# Swapping residues in an antibody against a DUF3888 protein

Target, a DUF3888 domain-containing protein from Solitalea canadensis: MKSRKYGFILVVILIFCLNYKDCFSQTMDSVRVYAVHMNILYRWSLTKALIPGAVEPIVLTDSNRLNKLYSSIIDSVRTGKGKKIKSNYPFDLRLYFEFFENGMVTKEIGFTAQNEMFVNRCLYPYDKQKLKCLDEYIPDLTVTLGVK

Starting antibody Fv: VH: QVQLQQSDAELVKPGASVKISCKASGYDFTDYEMHWVKQKPEQGLEWIGYIDPWDGDTKYNEKFKGKATLTADKSSSTAYMQLNSLTSEDSAVYFCKMYWPYYWGQGTTLTVSS VL: DIVMTQSQKFMSTSLGNRVSVTCKASQNINGALAWFQQKPGQSPKTLIYSAKARQSGVPDRFTGSGSGTDFTLTINNVQSEDLAEYFCQQSKGSTRTFGGGTKLEIK

Modelled complex:
Amino acid sequence: MKSRKYGFILVVILIFCLNYKDCFSQTMDSVRVYAVHMNILYRWSLTKALIPGAVEPIVLTDSNRLNKLYSSIIDSVRTGKGKKIKSNYPFDLRLYFEFFENGMVTKEIGFTAQNEMFVNRCLYPYDKQKLKCLDEYIPDLTVTLGVK
Amino acid sequence: QVQLQQSDAELVKPGASVKISCKASGYDFTDYEMHWVKQKPEQGLEWIGYIDPWDGDTKYNEKFKGKATLTADKSSSTAYMQLNSLTSEDSAVYFCKMYWPYYWGQGTTLTVSS
Amino acid sequence: DIVMTQSQKFMSTSLGNRVSVTCKASQNINGALAWFQQKPGQSPKTLIYSAKARQSGVPDRFTGSGSGTDFTLTINNVQSEDLAEYFCQQSKGSTRTFGGGTKLEIK
């Protein structure tokens, strides 16, 4: 029989949402962060096929910090609704995240020289000042990016 | 966990058609292109083409235009490759693969024999 | 089309040695190159992407180098499990092409 007391339903929903987020986030085992100065000029676009070989990554492996980092980007840095883009969208990256789950890359987040943000295949508006919040998780990130 | 599960090996007669499937799980199927690759025994890898599962856009290696048809079904998270007018030259292992992230399916062996 | 050339089809070495597998692109692909390992009877496994970035779980003894048109996969301290065929692949544009492969044999 459905446990249909209002308090029980609310607790189950809350526990499920929290447990789902924690279980899903607990599968993240590392992130590689590729960062260059936001204002650097390149002769060619620094695409996602190129940026992982252009600079040494910052590697993070603390899963609790990874969950918080991801949430900060999605919930605080990102500010609006996304727009799906073509698979060949011409990214010119300055900050790029590869999130690993069970040893394999499954999620990507990027920030372009044109002040665009993407998560997987969606472009989002973002608050550039909120990038400072990520320094808690990635020491000196905004110094590397040249963002105040 | 990202997984690309391909359909079982096929034994078919010359002149027939076959449809090979690649079921994706562990990610949003519409986020990334699905590529297809052919490997004949003791030969290299040949890129066949890709499909964008979000809008159905395709691109083919010219060598495979008319031979291969790529489709995708969003509701089942499955990409398909149909090979037409089969000959012994089509006997090969066929892989689906994601170009980013870099995952490979397990391969589907096609044998075209009379 | 961008032609990818692996000039050596076969290479032989001994355990513990260092080997280099080369790949040449017919035009500038910057760093849009991947290296794959394929063991007999298996599907390919990604070793290196973006010319230099090691895939997760790949031992440090595999390194990628090069940019532009000339690329190298270096295997240090060759182990018995490195018996495989190695392919490069370009990803500059919307098409993909593979090198012809290099089979590594271990004495």

The heavy chain faced the target's basic loop residues Lys84, Lys86 and Arg121, and a strand carrying Met104, Val105 and Glu108. The light chain covered target Ala49, Leu50 and Pro52, reaching Arg32, Glu98 and Phe100. Numbering is sequential along each chain.

All structures and outcomes here were computed, and none was measured. Each round was compared with the baseline, the best design up to that point.

## Round 1: heavy-chain W100P/Y103M

Trp100 hydrogen-bonded to target Tyr96 and packed against Val105 and Glu108. Tyr103 lay on target Met104 and bonded to Val105's backbone.

The calculation favored the pair, which became the baseline. Pro100 made no steady contact, while Met103 stayed on Met104. Heavy-chain Asp31 and Asp52 gained hydrogen bonds to target Asn120 and Ser87, respectively, though some contacts elsewhere disappeared. Smaller side chains may have let the heavy chain settle differently.

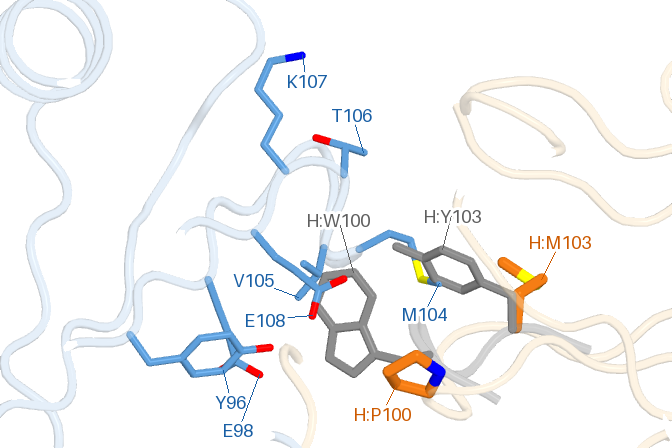
Heavy-chain W100P/Y103M near target Tyr96, Met104, Val105 and Glu108, with old side chains gray, new ones orange and target residues blue. In every panel, a dashed line is a polar contact in that particular model; some don't hold up in repeat predictions, and the text doesn't count them.

## Round 2: heavy-chain W54Y/M103Y

Trp54 rested on target Lys84, and Met103 on target Met104.

The variant was expected to be a much weaker binder, and no reliable pose emerged. Tyrosine offers less surface than tryptophan and is stiffer than methionine, so either swap could have spoiled the fit.

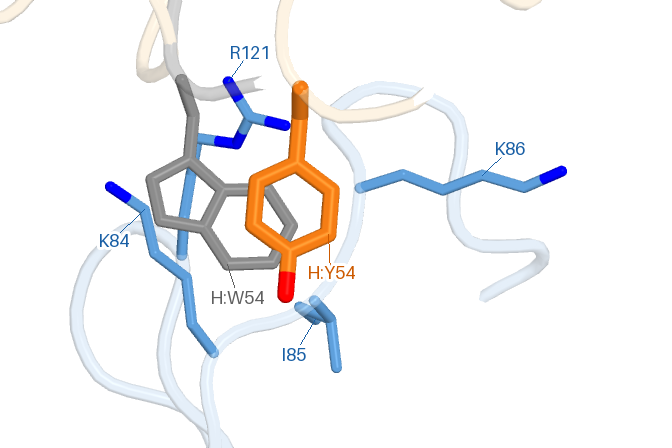
Heavy-chain W54Y beside target Lys84, Lys86 and Arg121.

## Round 3: heavy-chain D52N/M103D

Asp52 formed a salt bridge with target Arg121 and a hydrogen bond with Ser87. Met103 leaned on target Met104.

These swaps were predicted to be very harmful, leaving the binding mode uncertain. Asparagine cannot form a salt bridge, and aspartate is a poor partner for a greasy methionine.

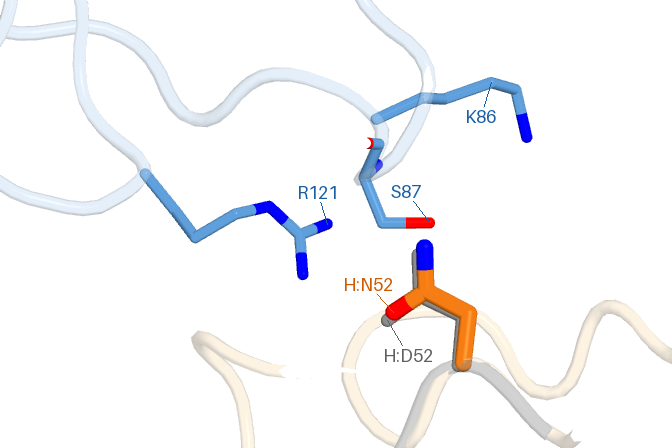
Heavy-chain D52N, laid onto the earlier design's pose, near target Ser87 and Arg121.

## Round 4: light-chain I29L/S50R

Ile29 grazed target Leu50. Ser50 hydrogen-bonded to the backbone of target Ala49 and sat against Pro52.

The calculation strongly disfavored the pair and could not place the antibody confidently. Arginine may be too large for serine's spot, though leucine could also have reshaped its loop.

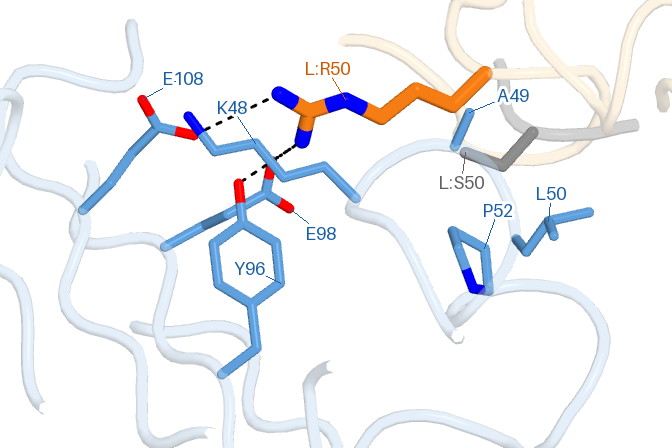
Light-chain S50R near target Ala49, Leu50 and Pro52.

## Round 5: heavy-chain W54R, light-chain N30D

Trp54 covered target Lys84, while Asn30 nestled against target Trp44 and Leu50.

A sharp drop in affinity was predicted, with no trustworthy pose. Both swaps plausibly misplaced a charge, one positive beside lysine and one negative against hydrophobic residues.

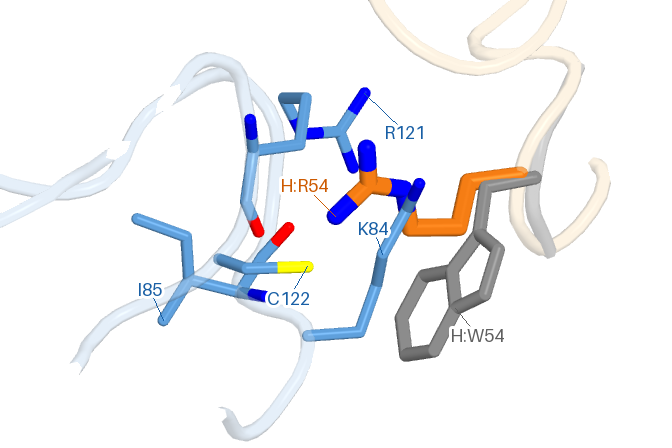
Heavy-chain W54R, laid onto the earlier design's pose, near target Lys84 and Arg121.

## Round 6: heavy-chain D55N, light-chain Y49L

Asp55 paired with target Lys86. Tyr49, a framework residue, hydrogen-bonded to target Arg32 and Glu98 and packed on Pro52.

Much weaker binding was expected, and the complex had no dependable arrangement. Losing the salt bridge, or the tyrosine's ring and hydroxyl, could explain this.

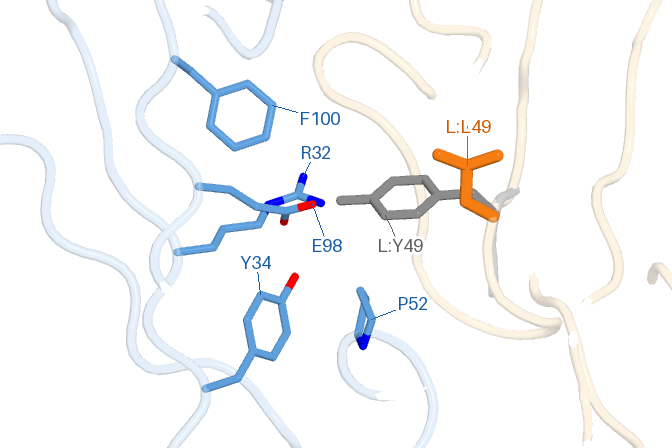
Light-chain Y49L, laid onto the earlier design's pose, near target Arg32, Pro52 and Glu98.

## Round 7: heavy-chain Y99V, light-chain G31N

Tyr99 brushed target Ala49, and Gly31 lightly touched both Ala49 and Leu50.

The pair was heavily disfavored by the calculation, which settled on no clear pose. Such slight contacts do not explain that, although both residues might support the shapes of their loops.

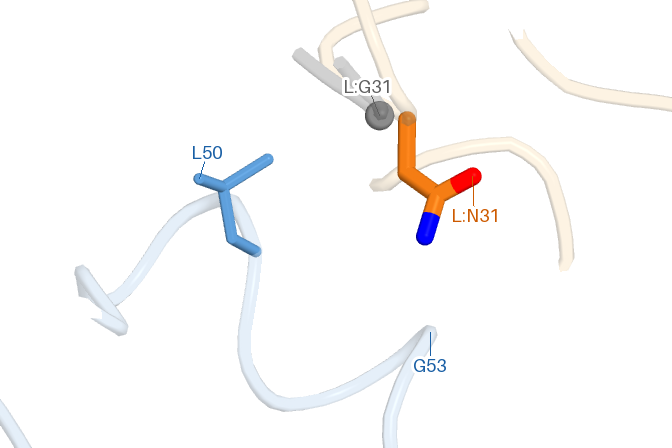
Light-chain G31N near target Leu50 and Gly53.

## Round 8: heavy-chain W54Y, light-chain G31N

This round combined two earlier swaps, at Trp54 on target Lys84 and at Gly31 beside target Ala49 and Leu50.

Together they were expected to reduce affinity greatly, and the pose was again uncertain. Neither was tried alone, so either or both could be responsible.

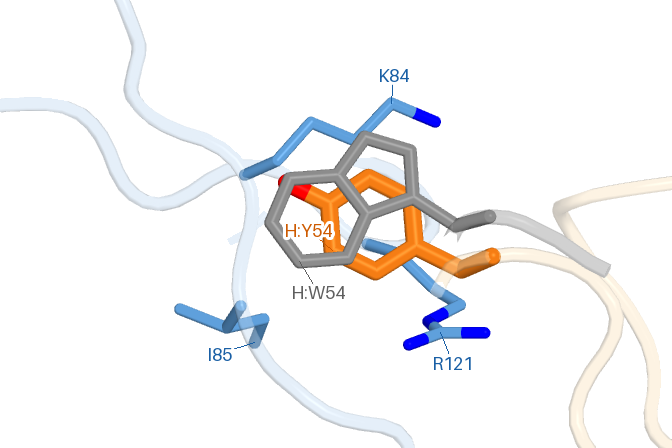
Heavy-chain W54Y near target Lys84, Ile85 and Arg121.

## Round 9: heavy-chain D31H/D52Y

Asp31 made a salt bridge with target Lys84 and a hydrogen bond with Asn120. Asp52 engaged target Arg121 and Ser87.

The prediction was for a far weaker binder, without a convincing pose. Bulky rings had replaced compact acids, probably eroding the charge match with this basic patch.

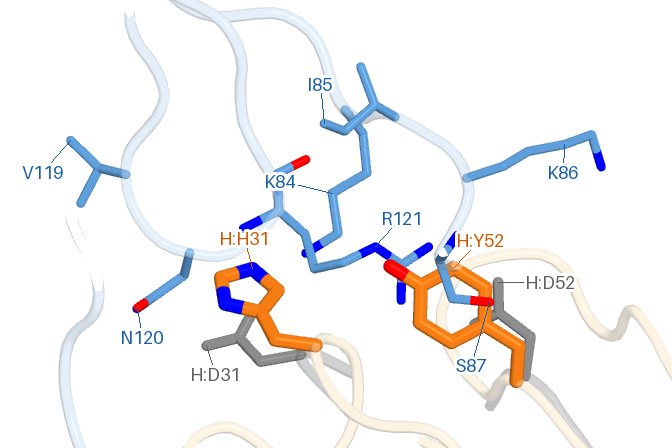
Heavy-chain D31H/D52Y, laid onto the earlier design's pose, near target Lys84, Ser87, Asn120 and Arg121.

## Round 10: heavy-chain E33D, light-chain S56T

Glu33 hydrogen-bonded to target Ser87 and packed against it. Ser56 lay against target Phe100 and Gly103.

These swaps were expected to enhance affinity and joined the baseline. The shorter Asp33 kept the Ser87 bond. Thr56 kept its packing and restored a hydrogen bond to Gly103's backbone lost in round 1. Heavy-chain Asp31 eased away from target Arg121, and Tyr102 from Met104 and Val105. Threonine's methyl may steady its hydroxyl, but the swaps' contributions could not be separated.

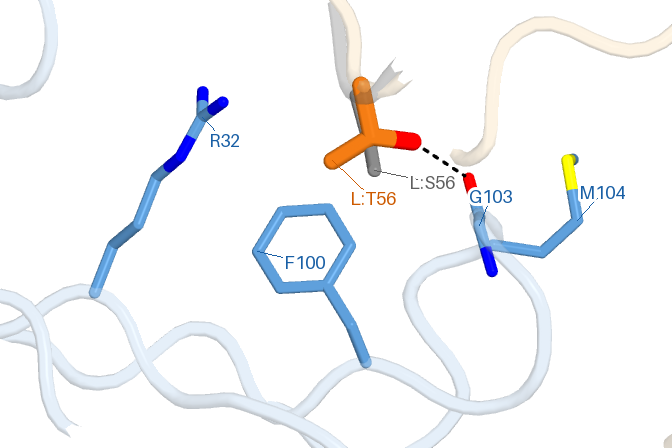
Light-chain S56T near target Arg32, Phe100 and Gly103.

## Round 11: heavy-chain D31V, light-chain S91G

Asp31 still bonded to target Lys84 and Asn120, while Ser91 only skimmed target Ala49.

The change was predicted to be harmful. Val31 packed on Asn120 but made neither polar bond, and Gly91 had no lasting contact. The missing bonds are a likely cause, though glycine may also have loosened its loop.

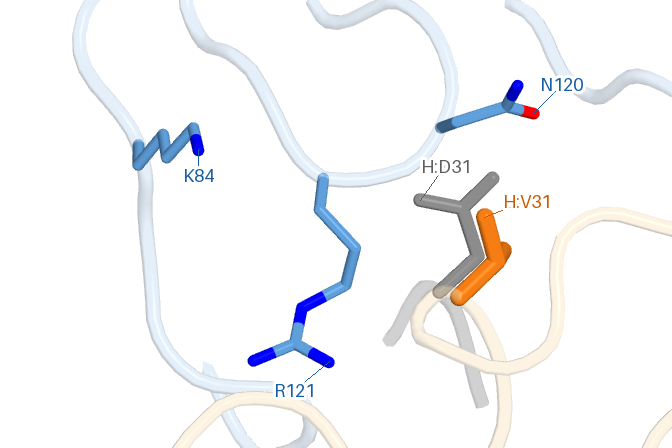
Heavy-chain D31V near target Lys84, Asn120 and Arg121.

## Round 12: heavy-chain Y102S, light-chain G31Q

Tyr102 made glancing contact with target Met104, as Gly31 did with target Ala49 and Leu50.

The calculation came out strongly against the pair and found no reliable pose. Both replacements tried for Gly31 added a side chain, so space or backbone freedom may matter there. Losing Tyr102's ring is another possibility.

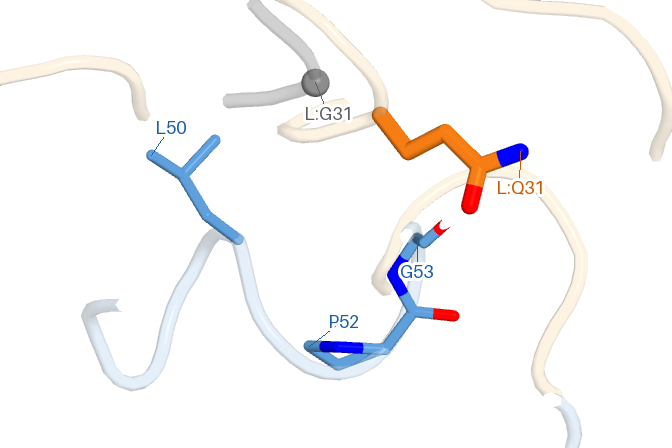
Light-chain G31Q near target Leu50, Pro52 and Gly53.

## Round 13: light-chain S50A/R54N

Ser50 bonded to the backbone of target Ala49 and touched Pro52. Arg54 used its own backbone to bond to target Arg32.

Affinity was expected to fall steeply. Ala50 still touched Pro52 but lost the hydrogen bond, while Asn54 kept the backbone bond. With S50R, this suggests a need for a small hydroxyl-bearing residue at 50, though neither swap was isolated.

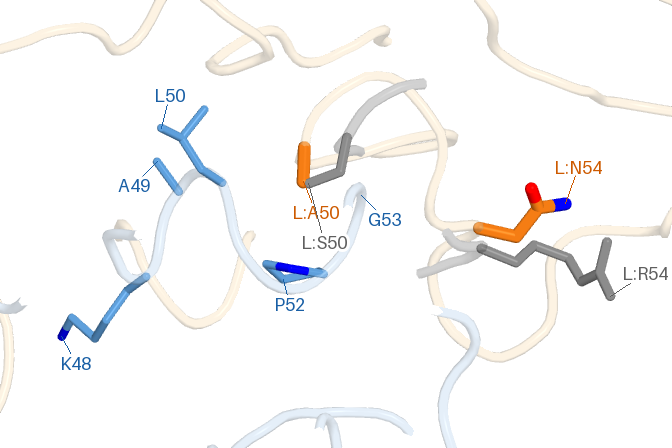
Light-chain S50A/R54N with target Ala49, Leu50 and Pro52.

## Round 14: light-chain A32L/Y49F

Ala32 sat at the fringe of target Ala49 and Leu50. Tyr49 lay on target Pro52 and bonded to Arg32 and Glu98.

The swaps were predicted to do severe harm, and no clear binding mode remained. Phenylalanine, like leucine earlier, lacks the hydroxyl that likely anchored position 49. Leu32 may also have crowded the interface.

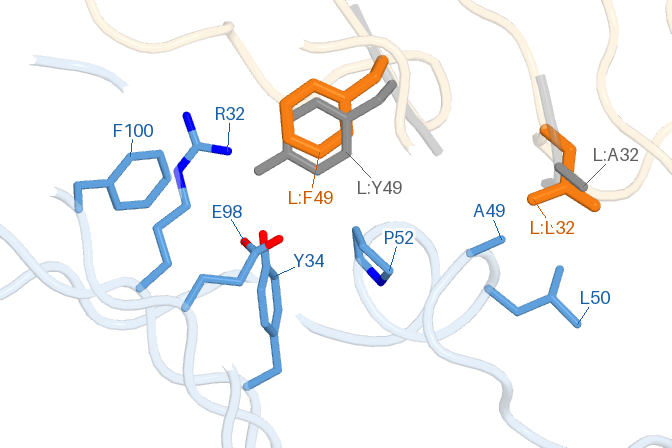
Light-chain A32L/Y49F near target Arg32, Ala49, Leu50, Pro52 and Glu98.

## Round 15: heavy-chain W54Y/M103Y

The round 2 swaps returned on the newer baseline, where Trp54 still met target Lys84 and Met103 met target Met104.

Once more, a much weaker binder was predicted. This time there was a pose, with each tyrosine keeping its predecessor's partner, so the contacts do not explain the loss.

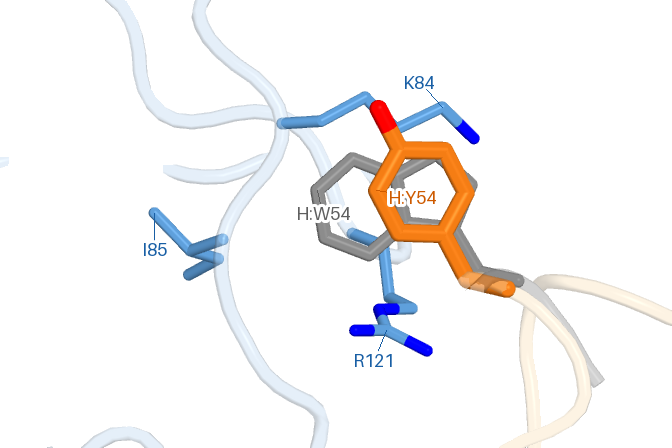
Heavy-chain W54Y beside target Lys84, Ile85 and Arg121.

## The final design

The best design carried heavy-chain E33D/W100P/Y103M and light-chain S56T. It was predicted to bind better than the starting antibody, with moderate confidence in its interface.

Final sequence: VH: QVQLQQSDAELVKPGASVKISCKASGYDFTDYDMHWVKQKPEQGLEWIGYIDPWDGDTKYNEKFKGKATLTADKSSSTAYMQLNSLTSEDSAVYFCKMYPPYMWGQGTTLTVSS VL: DIVMTQSQKFMSTSLGNRVSVTCKASQNINGALAWFQQKPGQSPKTLIYSAKARQTGVPDRFTGSGSGTDFTLTINNVQSEDLAEYFCQQSKGSTRTFGGGTKLEIK

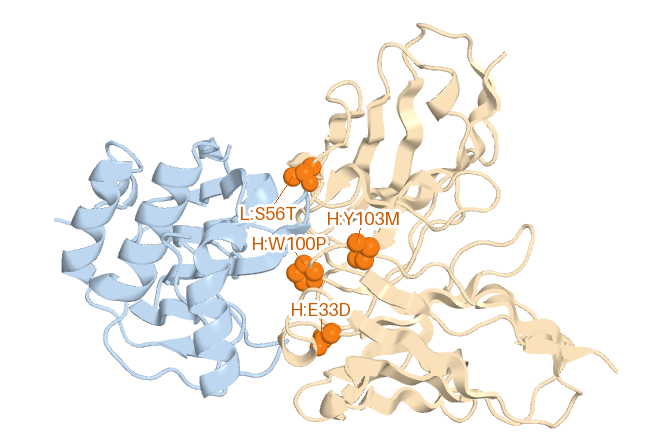
The final complex, with the target pale blue, the antibody pale orange and side chains that differ from the start as orange spheres.

## What this target wants

Swaps always came in pairs, so preferences at single positions remain inferences.

On the heavy chain, the predictions favor acids facing the basic patch: Asp31 at target Lys84, Asp52 at Arg121, and Asp55 and Asp57 at Lys86. They also favor Trp54's broad ring on Lys84, Asp33 bonding to Ser87, and Pro100 together with a flexible, nonpolar Met103 by target Met104.

On the light chain, they favor hydroxyls: Tyr49 toward target Arg32 and Glu98, and Ser50 and Thr56 toward the backbones of Ala49 and Gly103. Near target Leu50, they lean toward a neutral Asn30 and small residues at 31 and 32.

The calculations argue against removing those acids or hydroxyls, placing charge on hydrophobic patches, or assuming that a residue with little target contact is free to change.